# Editing a nanobody against a Mucilaginibacter DUF1579 protein

The target was a DUF1579 domain-containing protein from Mucilaginibacter.

Target sequence: MIIKKKPKPNPELKKLDKLVGIWNVSGEVCGQVSYSWMEGGFFLVQYVDLEGAKGLEFIGYDEEKGVLRSHYFDDDGKVLEYTYKINETDHIVSIDMPGIKGDFNGKYSNNGNTISGNWHWKQNGEELGYKAIFTKVHLS

Starting nanobody, numbered sequentially along the chain: QLQLVESGGGLVQAGGSMRLSCAASGTIDKLVVGWHRQAPGKQRELVAKIGSRSTYYDDSVKGRFTISRDNTKNTVYLQMNSLKVEDTAVYYCAAGRYGGPEILYWGQGTQVTVSS

In silico complex, binder last:
């Protein structure tokens, strides 16, 4: 007798639970991002509304590569791919695509309600980056 | 393809003022436009940027530099007051989204030299 199991989200996706909600972004980039689980729990959806960046990002688990991986779809028709490394203290996002290589190195603070970090990337041999602070919005 | 041309650089004495211009070949009213600078032996750094909703200034230039835009001329300006020798650099205009690691359009740069 063969018992088929219903697919379940990879346990690594639970590391993303602390992102759920609305975050105000400040520093060199301003605006708001929000995260919510898509039905089924296989993808965390990030809505991005920043000065200079608007789009949707779907964060899932890449079973073949064993990493959290996302696809970001912007309002200019571009698609970017990121990988995520999330633990108790770190929020690390990486991109390595033709013409773009970089990472965001963030640290959680304020009981997980603040992420402070910086993007760093290269374009045509030049080093670029910016600092950003994400502050979780508390609804009363 | 958007092209950016910087102008207005040159030699100025410390304490002086200078205005840089960045002329774009097309509309910039939905783009973020920034000024970066690179001093000899240093990495290029963001000085100021202007979008439709916000402006940003590096702490080293707050109160001394003002970024502004004229969308009818597709031009962005950097007014630099109370200049210091430390402001000596090649100043680059860049335009694009700035909201993440994305390709920016760059100008060729203009030299600003502040003498003591």
């Amino acid at each position: 007798m063969i018992i088929k199991k219903k697919p379940k989200p990879n346990p690594e996706l639970k590391k993303l639970d602390k992102l759920v909600g609305i975050w105000n972004v400040s520093g060199e980039v301003c605006g708001q991002v929000s995260y919510s689980w898509m039905e089924g729990g296989f993808f965390l959806v990030q809505y991005v509304d920043l000065e200079g960046a608007k789009g949707l990002e779907f964060i899932g688990y890449d079973e073949e590569k064993g990493v959290l991986r996302s696809h970001y779809f912007d309002d200019d028709g571009k698609v970017l791919e990121y990988t995520y490394k999330i633990n108790e203290t770190d929020h690390i996002v990486s991109i390595d695509m033709p013409g773009i290589k970089g990472d965001f190195n963030g640290k959680y603070s304020n009981n997980g309600n603040t992420i402070s970090g910086n993007w760093h990337w290269k374009q045509n041999g030049e080093e670029l980056g910016y600092k950003a602070i994400f502050t979780k919005v508390h609804l009363s | 393809q958007l092209q950016l041309v910087e102008s207005g650089g040159g030699l100025v004495q410390a304490g002086g003022s200078m205005r840089l211009s960045c002329a774009a070949s097309g509309t910039i009213d939905k783009l973020v436009v920034g000024w970066h600078r690179q001093a000899p032996g240093k990495q290029r750094e963001l000085v100021a940027k202007i979008g439709s909703r916000s402006t940003y200034y590096d702490d080293s230039v707050k109160g001394r530099f003002t970024i502004s835009r004229d969308n009818t001329k597709n031009t962005v300006y950097l007014q630099m007051n109370s200049l210091k020798v430390e402001d000596t650099a090649v100043y680059y205009c860049a335009a694009g989204r700035y909201g993440g690691p994305e390709i920016l359009y760059w100008g060729q740069g203009t030299q600003v030299t502040v003498s003591s």

All structures and outcomes here were computed, not measured in an experiment.

## CDR2, CDR3 and the target's Glu51 loop

The first variant, S52Q with G99T, was expected to help and became the incumbent. In the binder's CDR2, Gln52 kept a backbone hydrogen bond to target Glu51 but lost the one made by the serine side chain. In CDR3, Thr99 kept a backbone bond to target Tyr130 and added packing against target Gly52 and Ala53. That packing may have outweighed the lost bond, though neither edit was tested alone.

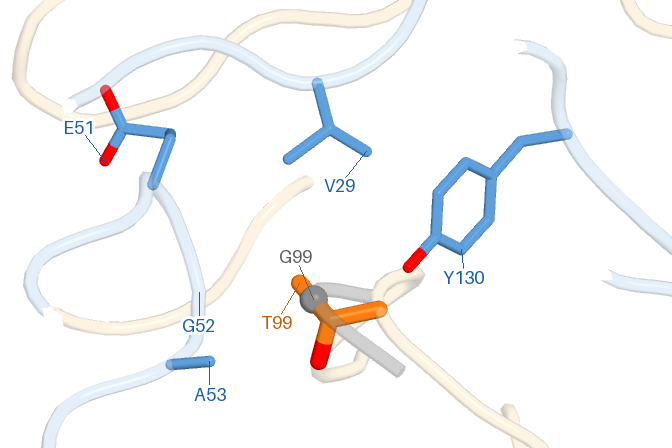
G99T, with the old residue in gray, the new in orange, and target Val29, Glu51, Gly52, Ala53 and Tyr130 in blue. Here and below, any dashes link polar atoms that lie close in one sampled model; the description keeps to bonds found in a majority of the models.

V32I with Y56N was expected to hurt. The larger Ile32 in CDR1 reached target Gly52 as well as Glu51. In CDR2, Asn56 replaced the tyrosine's packing on target Gly27 and Glu28 with a hydrogen bond to the Gly27 backbone. Binder Thr99 also lost its bond to target Tyr130, so the cost may have extended beyond the missing ring.

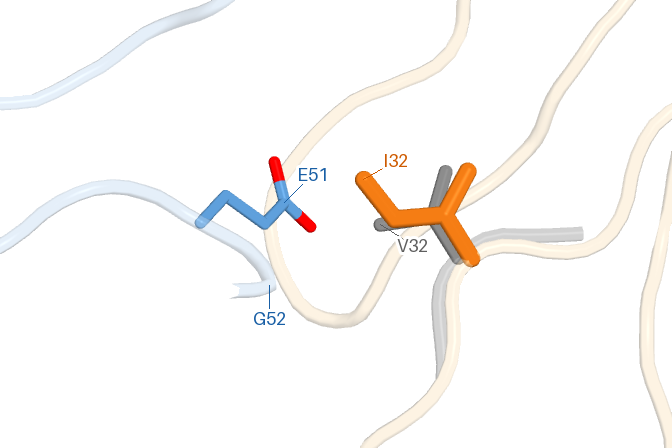
V32I beside target Glu51 and Gly52.

Pairing S54F with Y56L in CDR2 was also expected to hurt. Phe54 lay against target Cys30 and Glu51 but gave up the serine's hydrogen bonds to Glu51, while Leu56 only grazed target Gly27. A hydrophobic ring was plausibly a poor substitute for a hydroxyl beside a carboxylate.

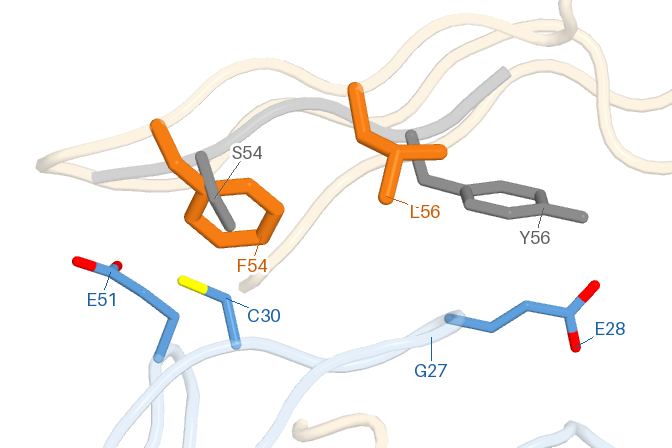
S54F and Y56L with target Gly27, Glu28, Cys30 and Glu51.

## CDR3 between the acidic patch and the aromatic strands

Y56L with R97K was expected to hurt badly. Leu56 kept contact with target Glu28 but not Gly27. Binder Arg97 had formed salt bridges with target Asp74, Asp75 and Asp76 and a hydrogen bond to the Gly52 backbone; of these, Lys97 kept only the Asp75 and Asp76 bridges. Lysine preserves the charge, but its amine cannot span as many partners as arginine's guanidinium group, which may explain part of the loss.

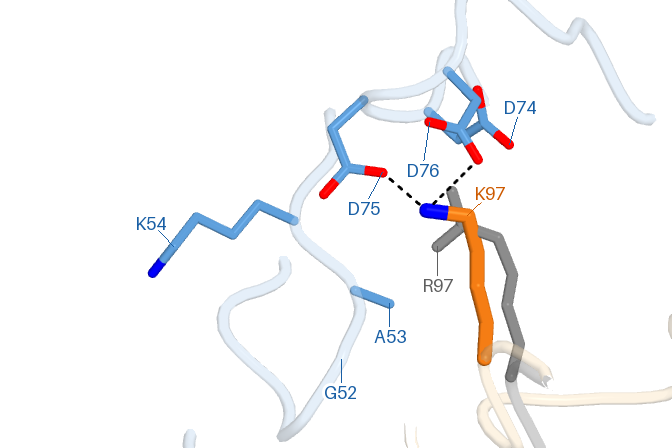
R97K near target Gly52, Ala53, Asp74, Asp75 and Asp76.

The aromatic pair T99Y and G100F was expected to hurt severely. Tyr99 packed against target Leu50, Ala53 and Tyr72 but lost the backbone bond to Tyr130. Where the glycine had made only glancing contact, Phe100 met target Trp119 and bonded through its backbone to Tyr82 and Tyr130. These contacts did not explain the large setback, although crowding of the loop was a possibility.

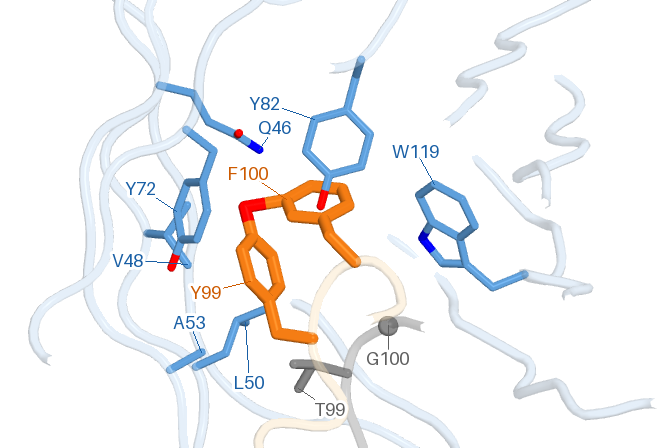
T99Y and G100F among target Leu50, Ala53, Tyr72, Tyr82 and Trp119.

R97S with P101V was expected to hurt greatly. The binder could not be placed reliably on the target, leaving no new contacts to interpret. In the incumbent, Pro101 sat against target Ile95, Ile100 and Trp121, and Arg97 engaged the aspartates. A short, neutral serine could not replace those salt bridges, making it a plausible cause.

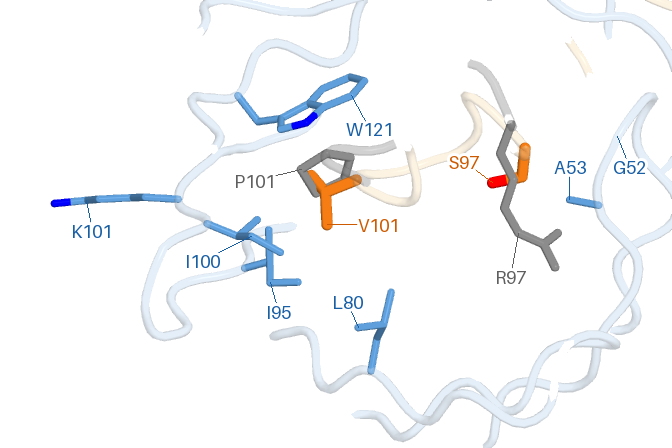
P101V and R97S, with target Gly52, Ala53, Ile95, Ile100 and Trp121.

Combined instead with E102Q, P101V was expected to help greatly, and both edits joined the incumbent. Val101 packed against target Ile95, Trp119 and Trp121. Binder Glu102 had sat near the like charge of target Asp74, whereas neutral Gln102 rested on target Trp121. The binder shifted, losing some hydrogen bonds but gaining a salt bridge from its Lys30 to target Asp75. Relief of repulsion and a better hydrophobic fit may both have contributed.

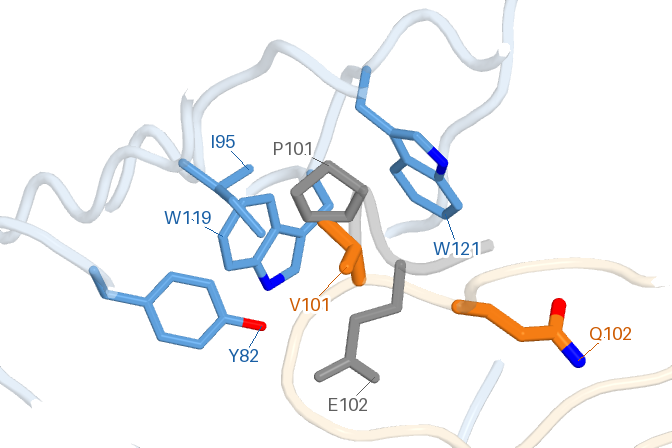
P101V and E102Q with target Tyr82, Ile95, Trp119 and Trp121, the old binder overlaid on the new pose.

Against this new incumbent, G100Y with Q102T was expected to hurt badly. The backbone of binder Gly100 had been hydrogen bonded to target Trp119 and Tyr130. Tyr100 reached target Gln46 and Tyr82 but lost the Trp119 bond, and Thr102 traded packing on target Trp121 for a backbone bond. Binder residues 97 to 99 each lost some packing, suggesting that the loop was displaced.

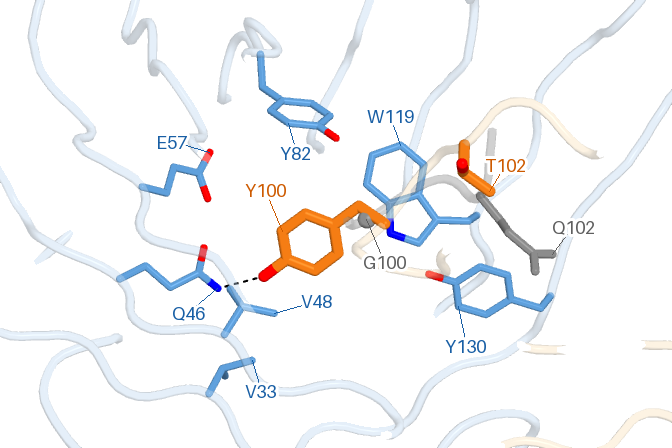
G100Y and Q102T with target Gln46, Tyr82, Trp119 and Tyr130.

## Arginines facing the acidic loops

Q52R with R97E was expected to hurt. Binder Arg52 retained the glutamine's contacts with target Glu51 and added packing on target Gly52. Glu97 still touched target Ala53, but replaced the salt bridges with a negative charge beside target Asp74, Asp75 and Asp76. Repulsion was the likeliest explanation.

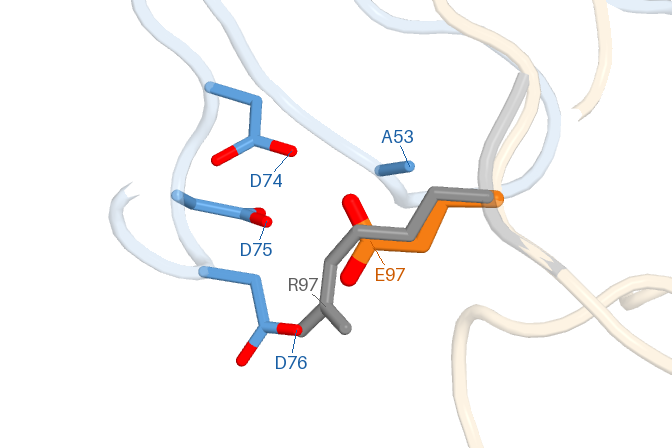
R97E facing target Ala53, Asp74, Asp75 and Asp76.

Together, R53Y and Q102E were expected to hurt. In CDR2, Tyr53 kept the backbone bond to target Glu51, hydrogen bonded to Asp49 and packed broadly around Cys30. Glu102 exchanged packing on target Trp121 for a backbone bond. Removing an arginine and restoring a glutamate both made the binder more negative, which may have outweighed the extra packing on this acidic surface.

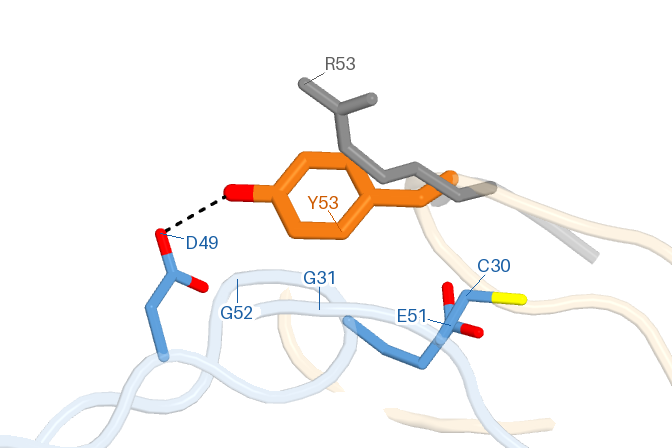
R53Y against target Cys30, Gly31, Asp49, Glu51 and Gly52.

## The CDR3 tip and its hydrophobic surroundings

The variant carrying Y98M and T99M was expected to hurt severely. Binder Tyr98 had rested on target Val29, Leu50 and Tyr130; Met98 kept only Tyr130 of these and engaged target Gly52 instead. Met99 held on to target Leu80 but exchanged Tyr72 for Ile100. Flexible methionines may have filled these sites less well than a flat ring and a compact, branched side chain.

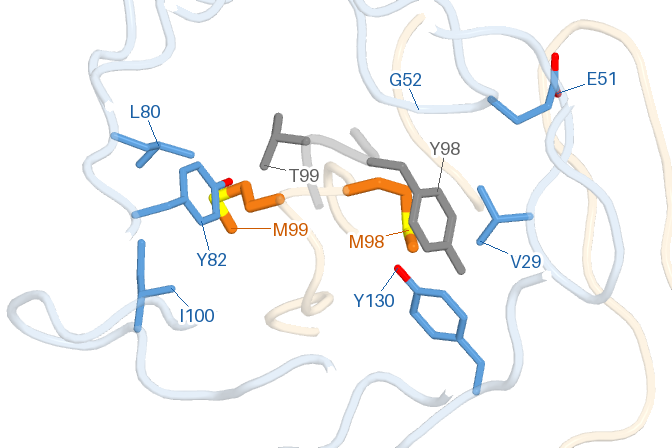
Y98M and T99M with target Val29, Gly52, Leu80, Ile100 and Tyr130.

G51N with T99L was likewise expected to hurt badly. Asn51 in CDR2 formed hydrogen bonds to target Glu51 and the Glu28 backbone, where glycine had scarcely made contact. Leu99 kept the threonine's contacts and also pressed on target Asp74, while binder Gly100 lost its bond to target Trp119. Covering a carboxylate with leucine could be costly, but the contacts gave no clear answer.

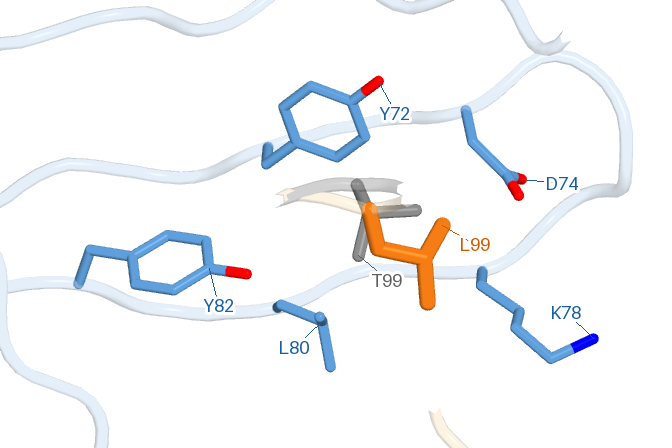
T99L among target Tyr72, Asp74, Lys78, Leu80 and Tyr82.

G100M and Y105W were expected to hurt greatly. Met100 packed on target Tyr82 and Trp119 but lost the backbone bond to Trp119. Binder Tyr105 had only brushed target Lys78, and Trp105 found no consistent partner. Position 100 was therefore the stronger suspect, although an effect of Trp105 on the binder's own structure could not be excluded.

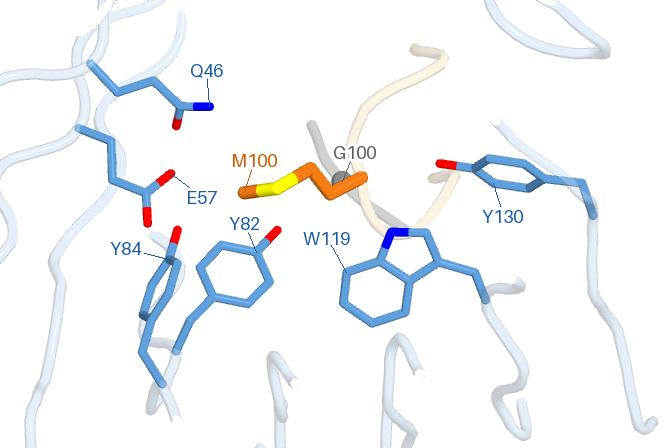
G100M near target Gln46, Tyr82, Trp119 and Tyr130.

Introducing T99S with G100P was expected to hurt severely. The pose changed, and Ser99 left target Tyr72, Leu80 and Tyr82 for Tyr130. Pro100 packed on target Tyr72 and Tyr82 but made neither of the glycine's backbone bonds. Proline restricts backbone geometry, so the loop may have been unable to keep its former shape.

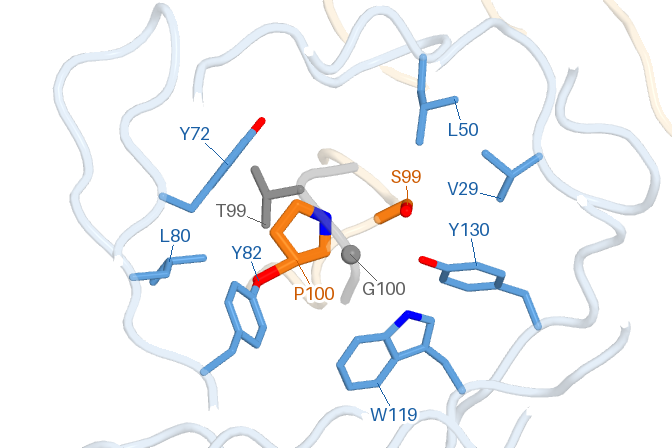
T99S and G100P with target Tyr72, Leu80, Tyr82, Trp119 and Tyr130.

T99E with V101A was expected to hurt a great deal. Glu99 preserved the threonine's contacts but brought a negative charge close to target Asp74. The smaller Ala101 still touched target Trp119 and Trp121, but met Ile100 in place of Ile95. Repulsion, a less well filled hydrophobic site, or both could have been responsible.

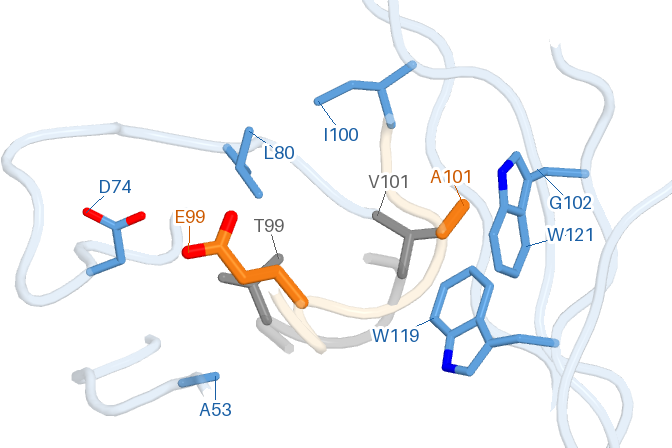
T99E and V101A near target Asp74, Leu80, Ile100, Trp119 and Trp121.

The pairing of Y56F with Q102Y was expected to hurt. Phe56 lay on target Glu28 as the tyrosine had. Tyr102 kept the packing on target Trp121, added a backbone bond to it and reached target Tyr130. Binder Val32 lost contact with target Glu51, but otherwise the contacts offered little explanation.

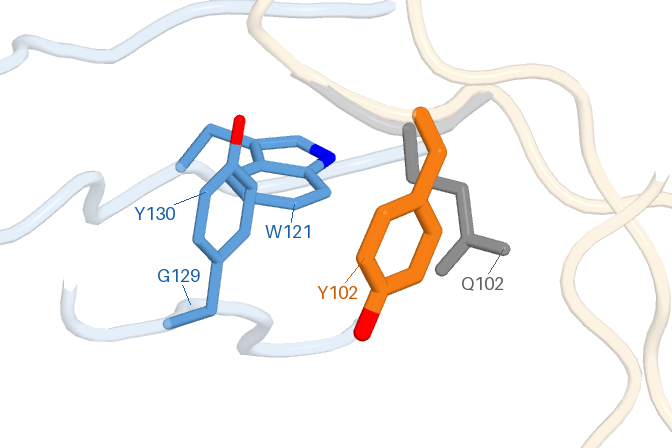
Q102Y beside target Trp121, Gly129 and Tyr130.

R97K with G100R was expected to hurt badly. Arg100 made extensive contacts, including a salt bridge to target Glu57, but lost the backbone bond to Trp119, and the binder moved. Lys97 kept only the bridge to target Asp75, and binder Lys30 lost its own bridge to that residue. The gains at position 100 seemed to come at the expense of the acidic patch.

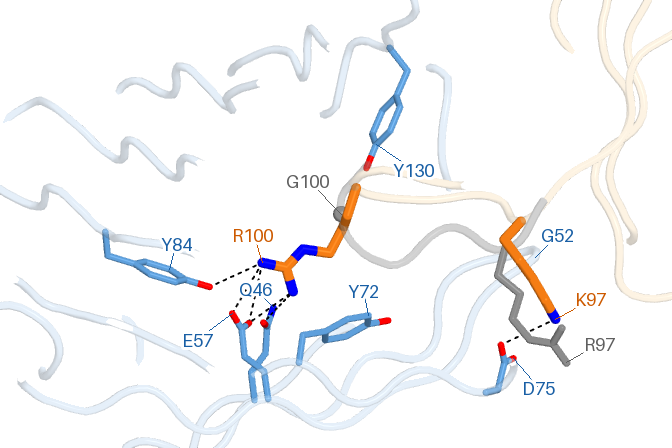
G100R and R97K with target Gln46, Glu57, Tyr72, Asp75, Tyr84 and Tyr130.

Q52H and V101M together were expected to hurt. Binder His52 kept the same contacts with target Glu51, and Met101 met target Ile95, Trp119 and Trp121 just as valine had. With the partners unchanged, the contacts did not account for the result.

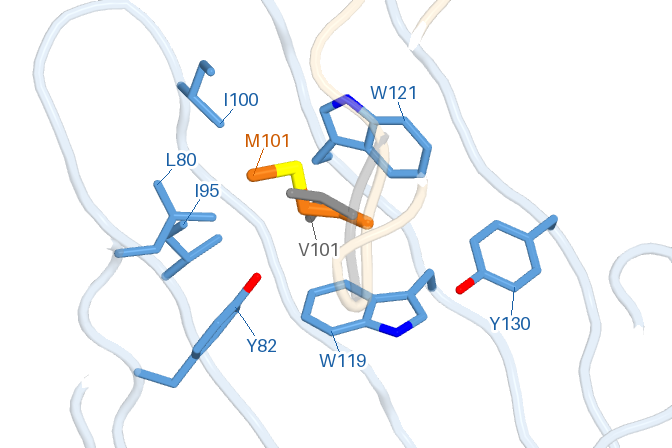
V101M among target Tyr82, Ile95, Ile100, Trp119 and Trp121.

## The whole interface

The best design carried S52Q, G99T, P101V and E102Q. Together these edits were expected to help greatly relative to the start, and the interface was predicted with confidence.

Final sequence: QLQLVESGGGLVQAGGSMRLSCAASGTIDKLVVGWHRQAPGKQRELVAKIGQRSTYYDDSVKGRFTISRDNTKNTVYLQMNSLKVEDTAVYYCAAGRYTGVQILYWGQGTQVTVSS

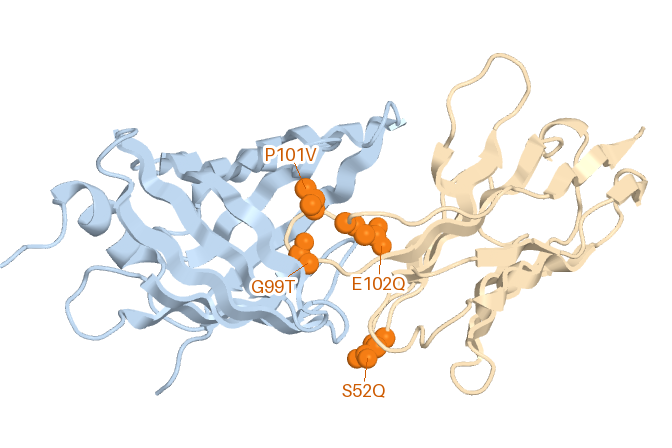
The final complex, with the target pale blue, the binder pale orange and the side chains that differ from the start as orange spheres.

Because edits came in pairs, preferences at single positions remained inferences. The predictions favored a CDR3 fitted closely to the target's aromatic and aliphatic residues. Binder Tyr98 supplied a ring against target Val29, Leu50 and Tyr130, and compact Thr99 met target Tyr72 and Leu80. Binder Gly100 offered its backbone to target Trp119 and Tyr130, branched Val101 sat among target Ile95, Trp119 and Trp121, and neutral Gln102 rested on that last ring. The unedited binder Ile103 and Leu104 extended the hydrophobic contact.

Around this core, the predictions favored positive and polar partners for the target's acids: binder Arg97 and Lys30 at the aspartate patch, hydrogen bonds from binder residues 52 to 54 to target Glu51, and binder Lys49 and Tyr56 at target Glu28. They disfavored variants that put a negative charge at binder positions 97, 99 or 102, swapped Arg97 for lysine, replaced Tyr56, enlarged Thr99 or gave position 100 a side chain, even when the new residue made additional contacts.